# Substitutions in a minibinder against a DUF3310 domain-containing protein

The starting design is a 93-residue helical minibinder that meets its target, a DUF3310 domain-containing protein, mainly through helices 3, 4 and 5. All structures and outcomes described here are computed predictions, and none has been tested experimentally.

Target sequence: MNKEIPSYYIGKTYKIEARKVVEDFQADSYNLGTAITYLLRAGKKEGNPAEQDIRKAISHLHFELERIYGKSKTRTGGLAQTGGKL

Starting binder sequence: SKEELLELMRELAEELANEIREKHPEVPDEVVEEAAKKIIKYAKDPKKISKVAFKFATKLIYEYGIDADDLFDESTKFNKIMRKLVEVAEKLQ

Predicted starting complex, target first:
Amino acid sequence: MNKEIPSYYIGKTYKIEARKVVEDFQADSYNLGTAITYLLRAGKKEGNPAEQDIRKAISHLHFELERIYGKSKTRTGGLAQTGGKL
Amino acid sequence: SKEELLELMRELAEELANEIREKHPEVPDEVVEEAAKKIIKYAKDPKKISKVAFKFATKLIYEYGIDADDLFDESTKFNKIMRKLVEVAEKLQ
């Protein structure tokens, strides 16, 4: 019929769509927006245990840290560049 | 050079379009082409590139029923291209 938004992207109390949260707060960061999307659905999508979605969010947060440190010369030497480990 | 980075941005936009056409033929060509055009339009603006990337991904998920994991998973070509788009835009800035 009409397009259906998966229920795990709609807030239970206020019916706020997850994409609107990201667009309103974090549209300037693809990595952060992706991580928030996984956090907002964690534990709510059948077949995806919460820890799986939490790990996915962590992975994208690491990508954002890598981006940030790749831009900063004063901090590029302070952290491991292979932050893809959990 | 700036010219090489702009060509790379065009190549990445085309690679993205081809990935969607191949993997997700249910997405109309005009949707894919519009995303590619916006990437070129905003090639020097990493914040707008991030916005374009996320809005394109959510359009695919919400309007065409594509599983977010087929787009955002760390191993997907989609995610790798999107992260590279932002990187190139930052260098073009």
């Amino acid at each position: 019929m009409n397009k259906e938004i998966p229920s795990y992207y709609i807030g239970k109390t206020y019916k706020i769509e997850a994409r609107k949260v990201v667009e309103d707060f974090q549209a300037d960061s693809y990595n952060l927006g992706t991580a928030i999307t996984y956090l907002l659905r964690a534990g709510k999508k059948e077949g995806n245990p919460a820890e799986q979605d939490i790990r996915k969010a962590i992975s994208h947060l690491h990508f954002e840290l890598e981006r940030i440190y790749g831009k900063s010369k004063t901090r590029t030497g302070g952290l491991a560049q292979t932050g893809g480990k959990l | 050079s700036k010219e090489e980075l702009l060509e790379l941005m065009r190549e990445l936009a085309e690679e993205l379009a081809n990935e969607i056409r191949e993997k997700h033929p249910e997405v109309p060509d005009e949707v894919v082409e519009e995303a590619a055009k916006k990437i070129i339009k905003y090639a020097k603006d990493p914040k707008k590139i991030s916005k374009v990337a996320f809005k394109f991904a959510t359009k695919l998920i919400y309007e065409y029923g594509i599983d977010a994991d087929d787009l955002f998973d760390e191993s997907t070509k989609f995610n790798k291209i999107m992260r590279k788009l932002v990187e190139v835009a930052e260098k073009l800035q």

Binder helix 3 runs from the target's A27–S29 loop toward target R19 and I5. Binder D67 and D69 face a cluster of positive charges, while F72 rests against target Y30, T34 and Y38. Helix 5 reaches from target Y30 past F63 to R67 and K71.

Each design is built on and compared with the best so far, called the reference, which is initially the starting design. All substitutions are in the binder.

## 1. K47L and E63I

K47L and E63I, both in helix 3, are expected to reduce affinity sharply. L47 still touches target D28 but cannot complement its charge, and I63 only grazes target M1 and K3. Binder S50 also loses its hydrogen bond to the target Y30 backbone. Removing charges near oppositely charged partners may contribute, although neither substitution is isolated.

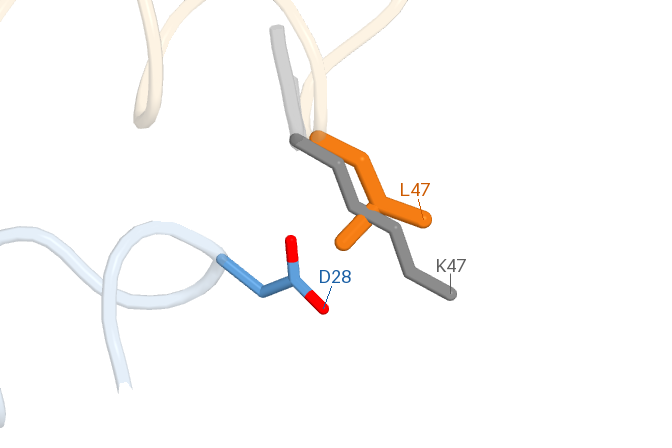
K47L beside target D28, with the old side chain in gray, the new one in orange and target residues in blue. These views use one predicted model apiece and draw its polar contacts as dashes; the description keeps to bonds found in a majority of the models.

## 2. M82W

M82W, in helix 5, is predicted to be neutral. Tryptophan leans on target Y30 as methionine does, with some reshuffling of contacts along binder helix 3. The position appears to have room for a large ring without profiting from it.

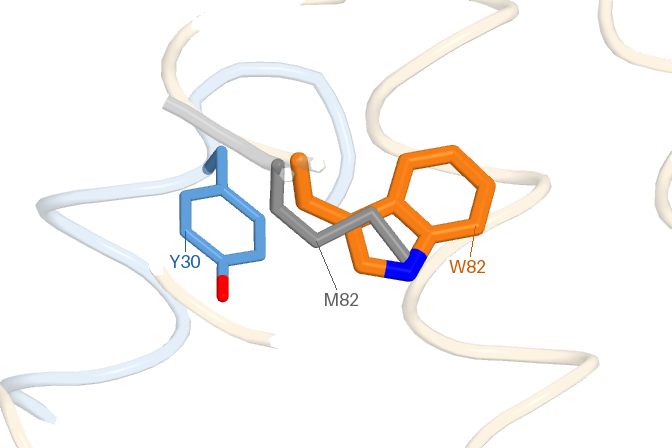
M82W next to target Y30.

## 3. N79L

N79L, in helix 5, gives a large predicted loss. The asparagine hydrogen bonds to target Y30, whereas leucine can only rest against target Y30 and H60. Binder R83 gains hydrogen bonds to target N31 and H60 but leaves Y30. Nonpolar contact seems a poor replacement for the polar link at position 79.

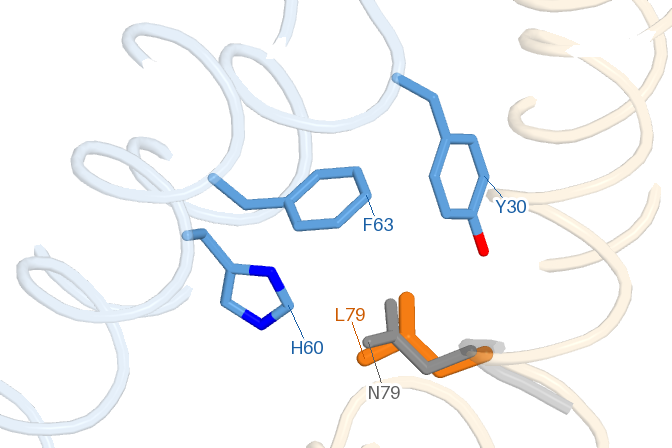
N79L among target Y30, H60 and F63.

## 4. M82F and R83L

With M82F and R83L in helix 5, predicted affinity is essentially unchanged. F82 keeps the contact with target Y30. L83 lies against target Y30 and F63, much as the arginine does, but forms no salt bridge to target E66. That bridge therefore looks dispensable, at least in this pairing.

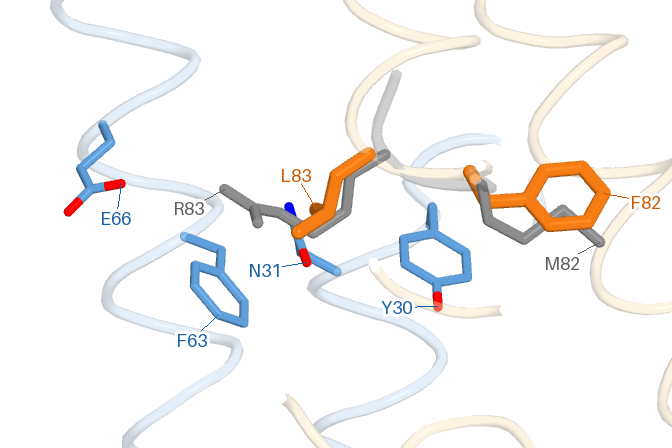
R83L and M82F with target Y30, F63 and E66.

## 5. Y62N and E63D

Y62N and E63D, in helix 3, leave the modelled interface about as favorable as before. N62 retains target I5 but gives up the tyrosine's packing and backbone hydrogen bond with target R19, and D63 makes no lasting contact. New contacts from binder F54 to target R19 and binder A68 to target Y9 may compensate.

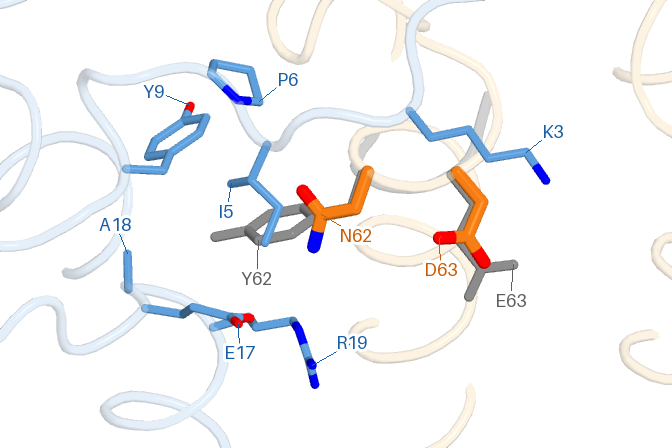
Y62N and E63D near target K3, I5, Y9 and R19.

## 6. R83Y

R83Y, in helix 5, is predicted to be strongly deleterious. Tyrosine keeps target F63 and reaches R67, but loses target Y30 and the salt bridge to E66. Since the leucine in design 4 also lacks that bridge, poor fit of the rigid ring and separation from Y30 are likelier causes.

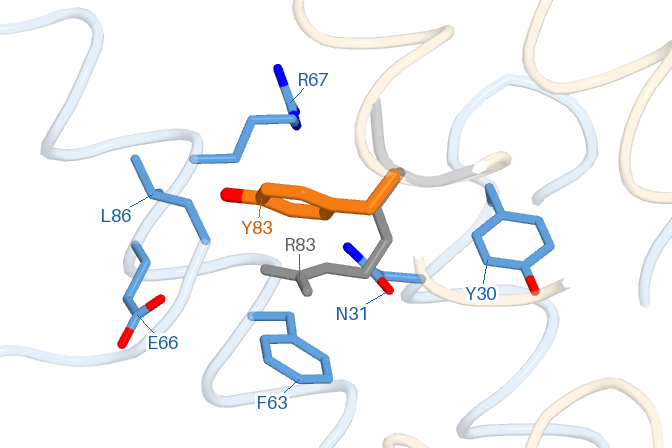
R83Y amid target Y30, F63, E66 and R67.

## 7. Y62L and E74K

Y62L in helix 3 and E74K in the loop before helix 5 bring a predicted loss. L62 still meets target I5 and R19, without the backbone hydrogen bond. K74 stays against target F63 but no longer bonds to target S59. Design 5 tolerates losing the tyrosine, which casts suspicion on the charge reversal without establishing it as the cause.

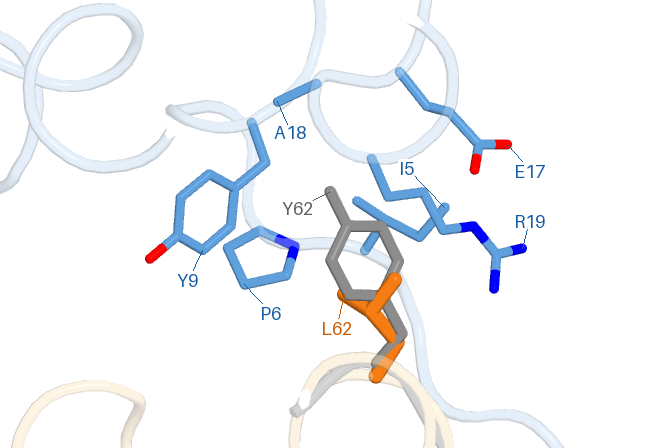
Y62L near target I5, Y9 and R19.

## 8. K55H

K55H, in helix 3, is expected to have little effect on affinity. Histidine hydrogen bonds to target E23, which lysine simply lies against. Either polar side chain seems to suit this acidic neighbor, and the added bond offers no evident advantage.

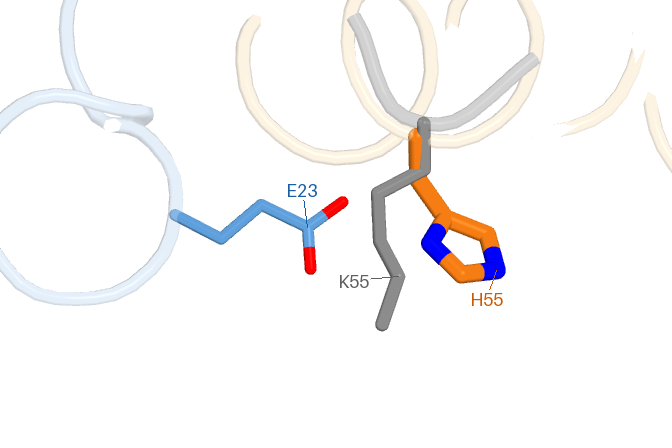
K55H beside target E23.

## 9. K51M and N79Q

Combining K51M in helix 3 with N79Q in helix 5 is predicted to be neutral. M51 preserves the backbone hydrogen bond to target A27, which needs no particular side chain. Q79 keeps the hydrogen bond to target Y30 and adds packing with Y30 and H60, although binder R83 loses target Y30 and E66. The retained amide plausibly explains the contrast with leucine.

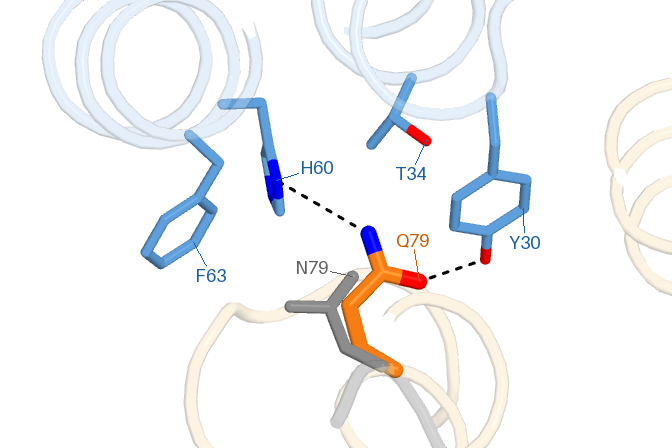
N79Q among target Y30, T34, H60 and F63.

## 10. N79H

N79H, in helix 5, is expected to reduce affinity. Histidine settles against target H60 and F63 without bonding to Y30, and binder R83 also loses Y30. Polarity alone is apparently insufficient: at position 79, the amides that maintain the bond fare better than the residues that do not.

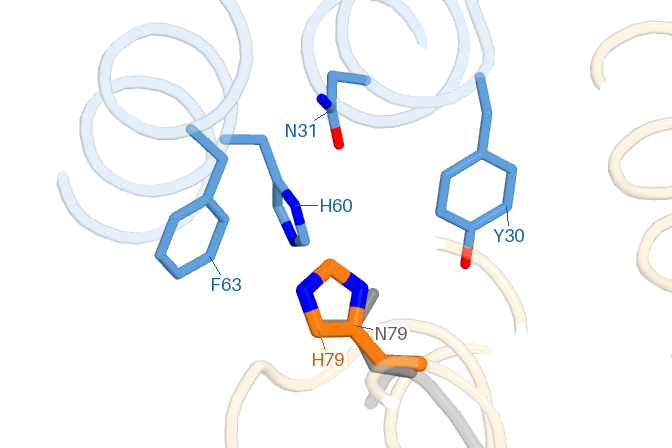
N79H with target Y30, H60 and F63.

## 11. A53V

For A53V, in helix 3, neither a gain nor a loss is predicted. Valine touches target Y30 just as alanine does, suggesting that a little more nonpolar bulk fits here but finds no new partner.

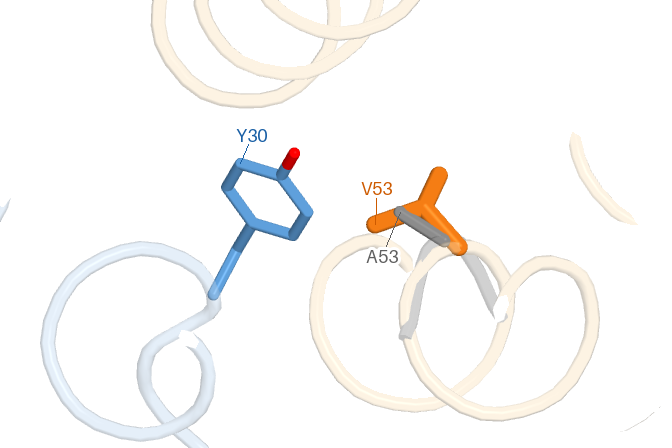
A53V against target Y30.

## 12. E74I and R83F

With E74I in the loop and R83F in helix 5, the modelled interface deteriorates greatly and the binder shifts position. I74 loses target S59 and F63, while F83 trades target Y30, F63 and the E66 salt bridge for simple contact with E66 and G70. Binder K47 and S50 also lose packing with target D28. The result echoes the aromatic substitution in design 6, though either change could drive it.

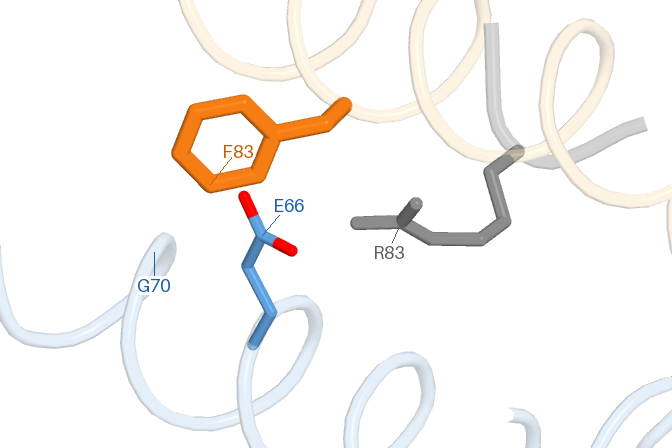
R83F near target E66 and G70, with the old binder laid onto the new pose.

## 13. K51R and M82A

K51R in helix 3 and M82A in helix 5 are expected to enhance affinity. R51 keeps the backbone bond to target A27, adding a salt bridge to target D28 and a hydrogen bond to the target E23 backbone. A82 still touches target Y30 despite its small size. The reach of arginine's guanidinium group is a plausible explanation, but the two effects are not separated. Both substitutions enter the reference.

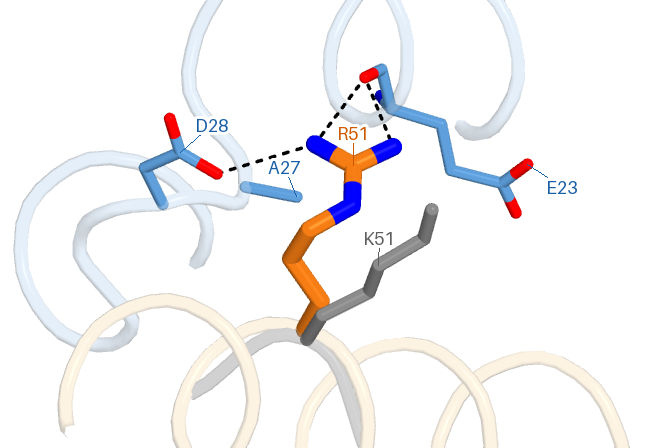
K51R with target E23, A27 and D28.

## 14. F72L

F72L, in helix 4, yields a predicted gain. Leucine retains the contacts with target Y30, T34 and Y38 and the backbone hydrogen bond to target H60. Elsewhere, binder F54 replaces S50 and A53 in packing against target Y30, and T58 bonds to target E23 as R51 releases it. The smaller side chain may let the helices settle more comfortably. This design becomes the reference.

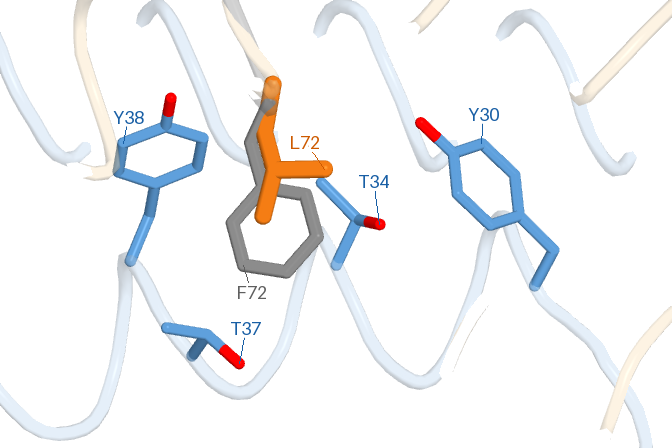
F72L among target Y30, T34, T37 and Y38.

## 15. Y64L and Q93H

Y64L in helix 3 and Q93H at the C terminus are predicted to be deleterious. Neither original residue contacts the target persistently, and only L64 brushes it afterward, at K3. Binder K47 and S50 lose packing with target D28, and binder Y62 leaves target I5. The direct contacts do not explain the result, so the effect may be indirect.

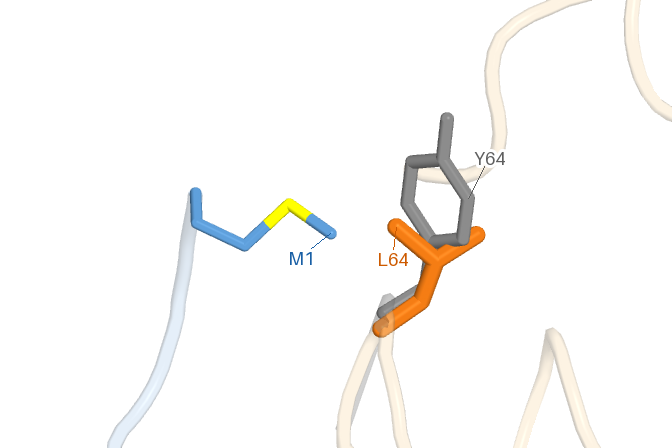
Y64L near target M1.

## 16. A53G and L72Y

A53G in helix 3 and L72Y in helix 4 produce a large predicted loss. G53 gives up a faint contact with target Y30, while Y72 keeps the leucine's partners. Binder F54 loses target Y30 and G33, and T58 loses its bond to target E23. Glycine may destabilize the helix, and tyrosine may crowd the site or bury its hydroxyl unfavorably.

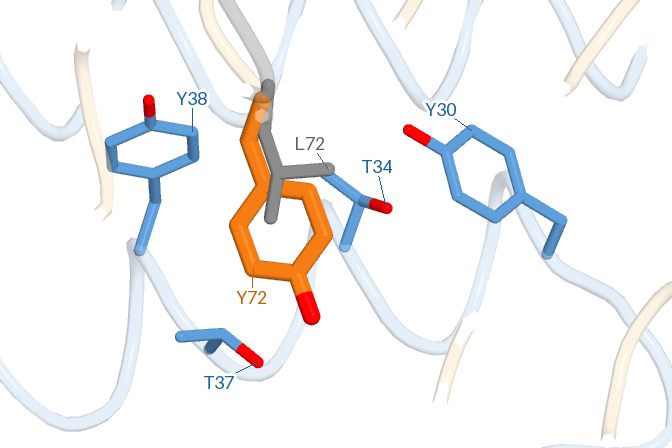
L72Y beside target Y30, T34, T37 and Y38.

## 17. S50V and F78I

S50V in helix 3 and F78I in helix 5 are expected to reduce affinity substantially. The serine hydrogen bonds to the target backbone from A27 to Y30, whereas valine, lacking a hydroxyl, merely touches A27 and Y30. Binder R51 also loses its bonds to target A27 and D28. I78 forfeits only a marginal contact with target Y30, so disruption at the loop is the likelier cause, although it is not tested alone.

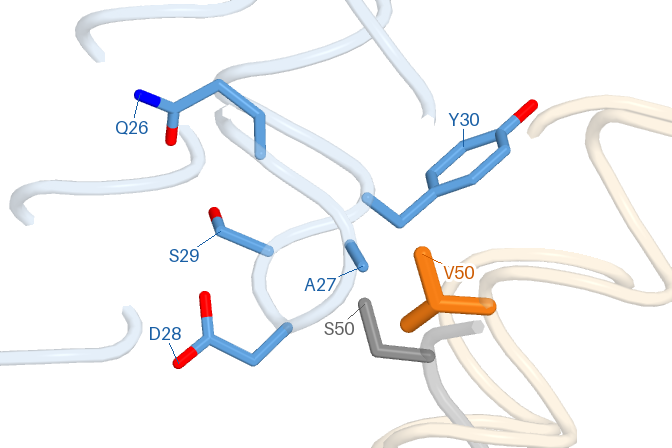
S50V alongside target Q26 through Y30.

## 18. R51Y and L72Y

When R51Y in helix 3 accompanies L72Y in helix 4, the modelled interface deteriorates markedly. Y51 retains the backbone bond to target A27 but cannot form the salt bridge to target D28. Y72 again keeps the leucine's partners while binder F54 loses target Y30. This recurrence suggests that tyrosine fits poorly at position 72, although both designs containing it carry another substitution.

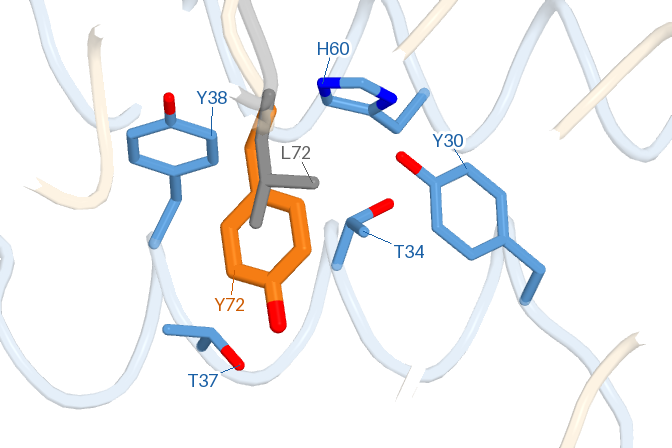
L72Y with target Y30, T34, Y38 and H60.

## 19. Y62F and E90D

Y62F in helix 3 and E90D in helix 5 are predicted to be beneficial. F62 stays against target Y9 and R19 but leaves I5, and the tyrosine hydroxyl it lacks makes no hydrogen bond to the target in the reference. D90 forms salt bridges with target R67 and K71, where glutamate bridges only to R67, and binder V86 now meets R67. The shorter acid may draw helix 5 closer, though credit cannot be divided. Both substitutions are retained.

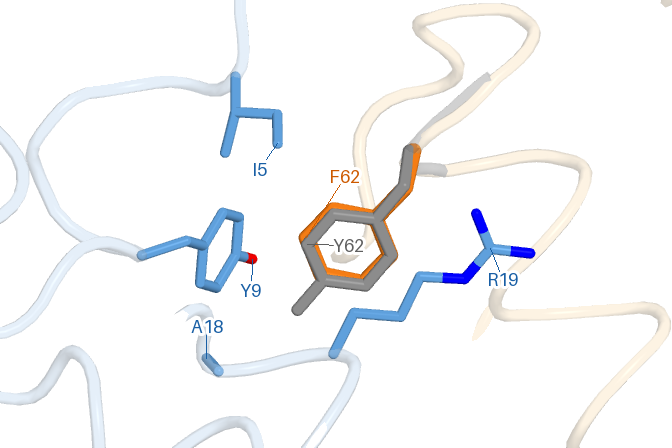
Y62F near target I5, Y9, A18 and R19.

## The resulting design and the target's preferences

Design 19 is the best overall, carrying K51R, Y62F, F72L, M82A and E90D. Its interface is modelled with confidence, and its predicted affinity is far better than that of the starting design.

Final binder sequence: SKEELLELMRELAEELANEIREKHPEVPDEVVEEAAKKIIKYAKDPKKISRVAFKFATKLIFEYGIDADDLLDESTKFNKIARKLVEVADKLQ

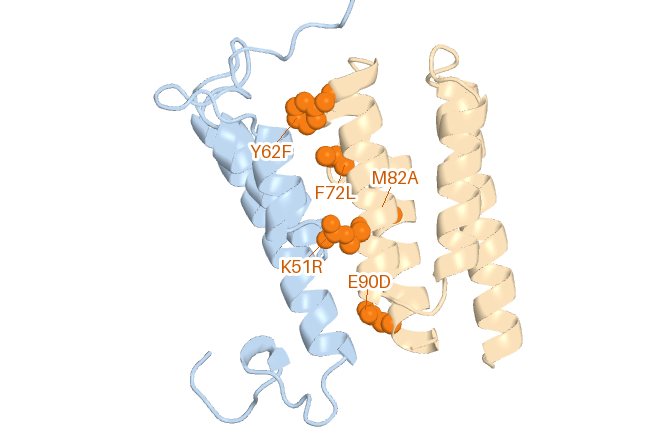
The final complex, with the target in pale blue, the binder in pale orange and side chains that differ from the start as orange spheres.

The predictions favor a binder that surrounds target Y30 with nonpolar contacts and well-placed hydrogen bonds. Binder F54 lies across target V22, A27, Y30 and G33, and leucine is preferred to phenylalanine at position 72. Position 79 favors an amide that bonds to target Y30, while position 83 accepts arginine or, alongside M82F, leucine. Positions 53, 55 and 82 tolerate some variation.

Around this core, the best models pair serine at 50 with the target's loop backbone, arginine at 51 with target D28, and phenylalanine at 62 with target Y9 and R19. Acidic residues meet the target's basic patches: binder D67 and D69 at the cluster of R41, K45 and K56, and D90 at R67 and K71. Several of these contacts, including those of F54, D67 and D69, are not tested by substitution.

The predictions disfavor leucine or histidine at 79 and aromatic rings at 83. With less certainty, because the changes come in pairs, they also argue against tyrosine at 72, glycine at 53, and giving up the hydroxyl of S50 or the acid of E74.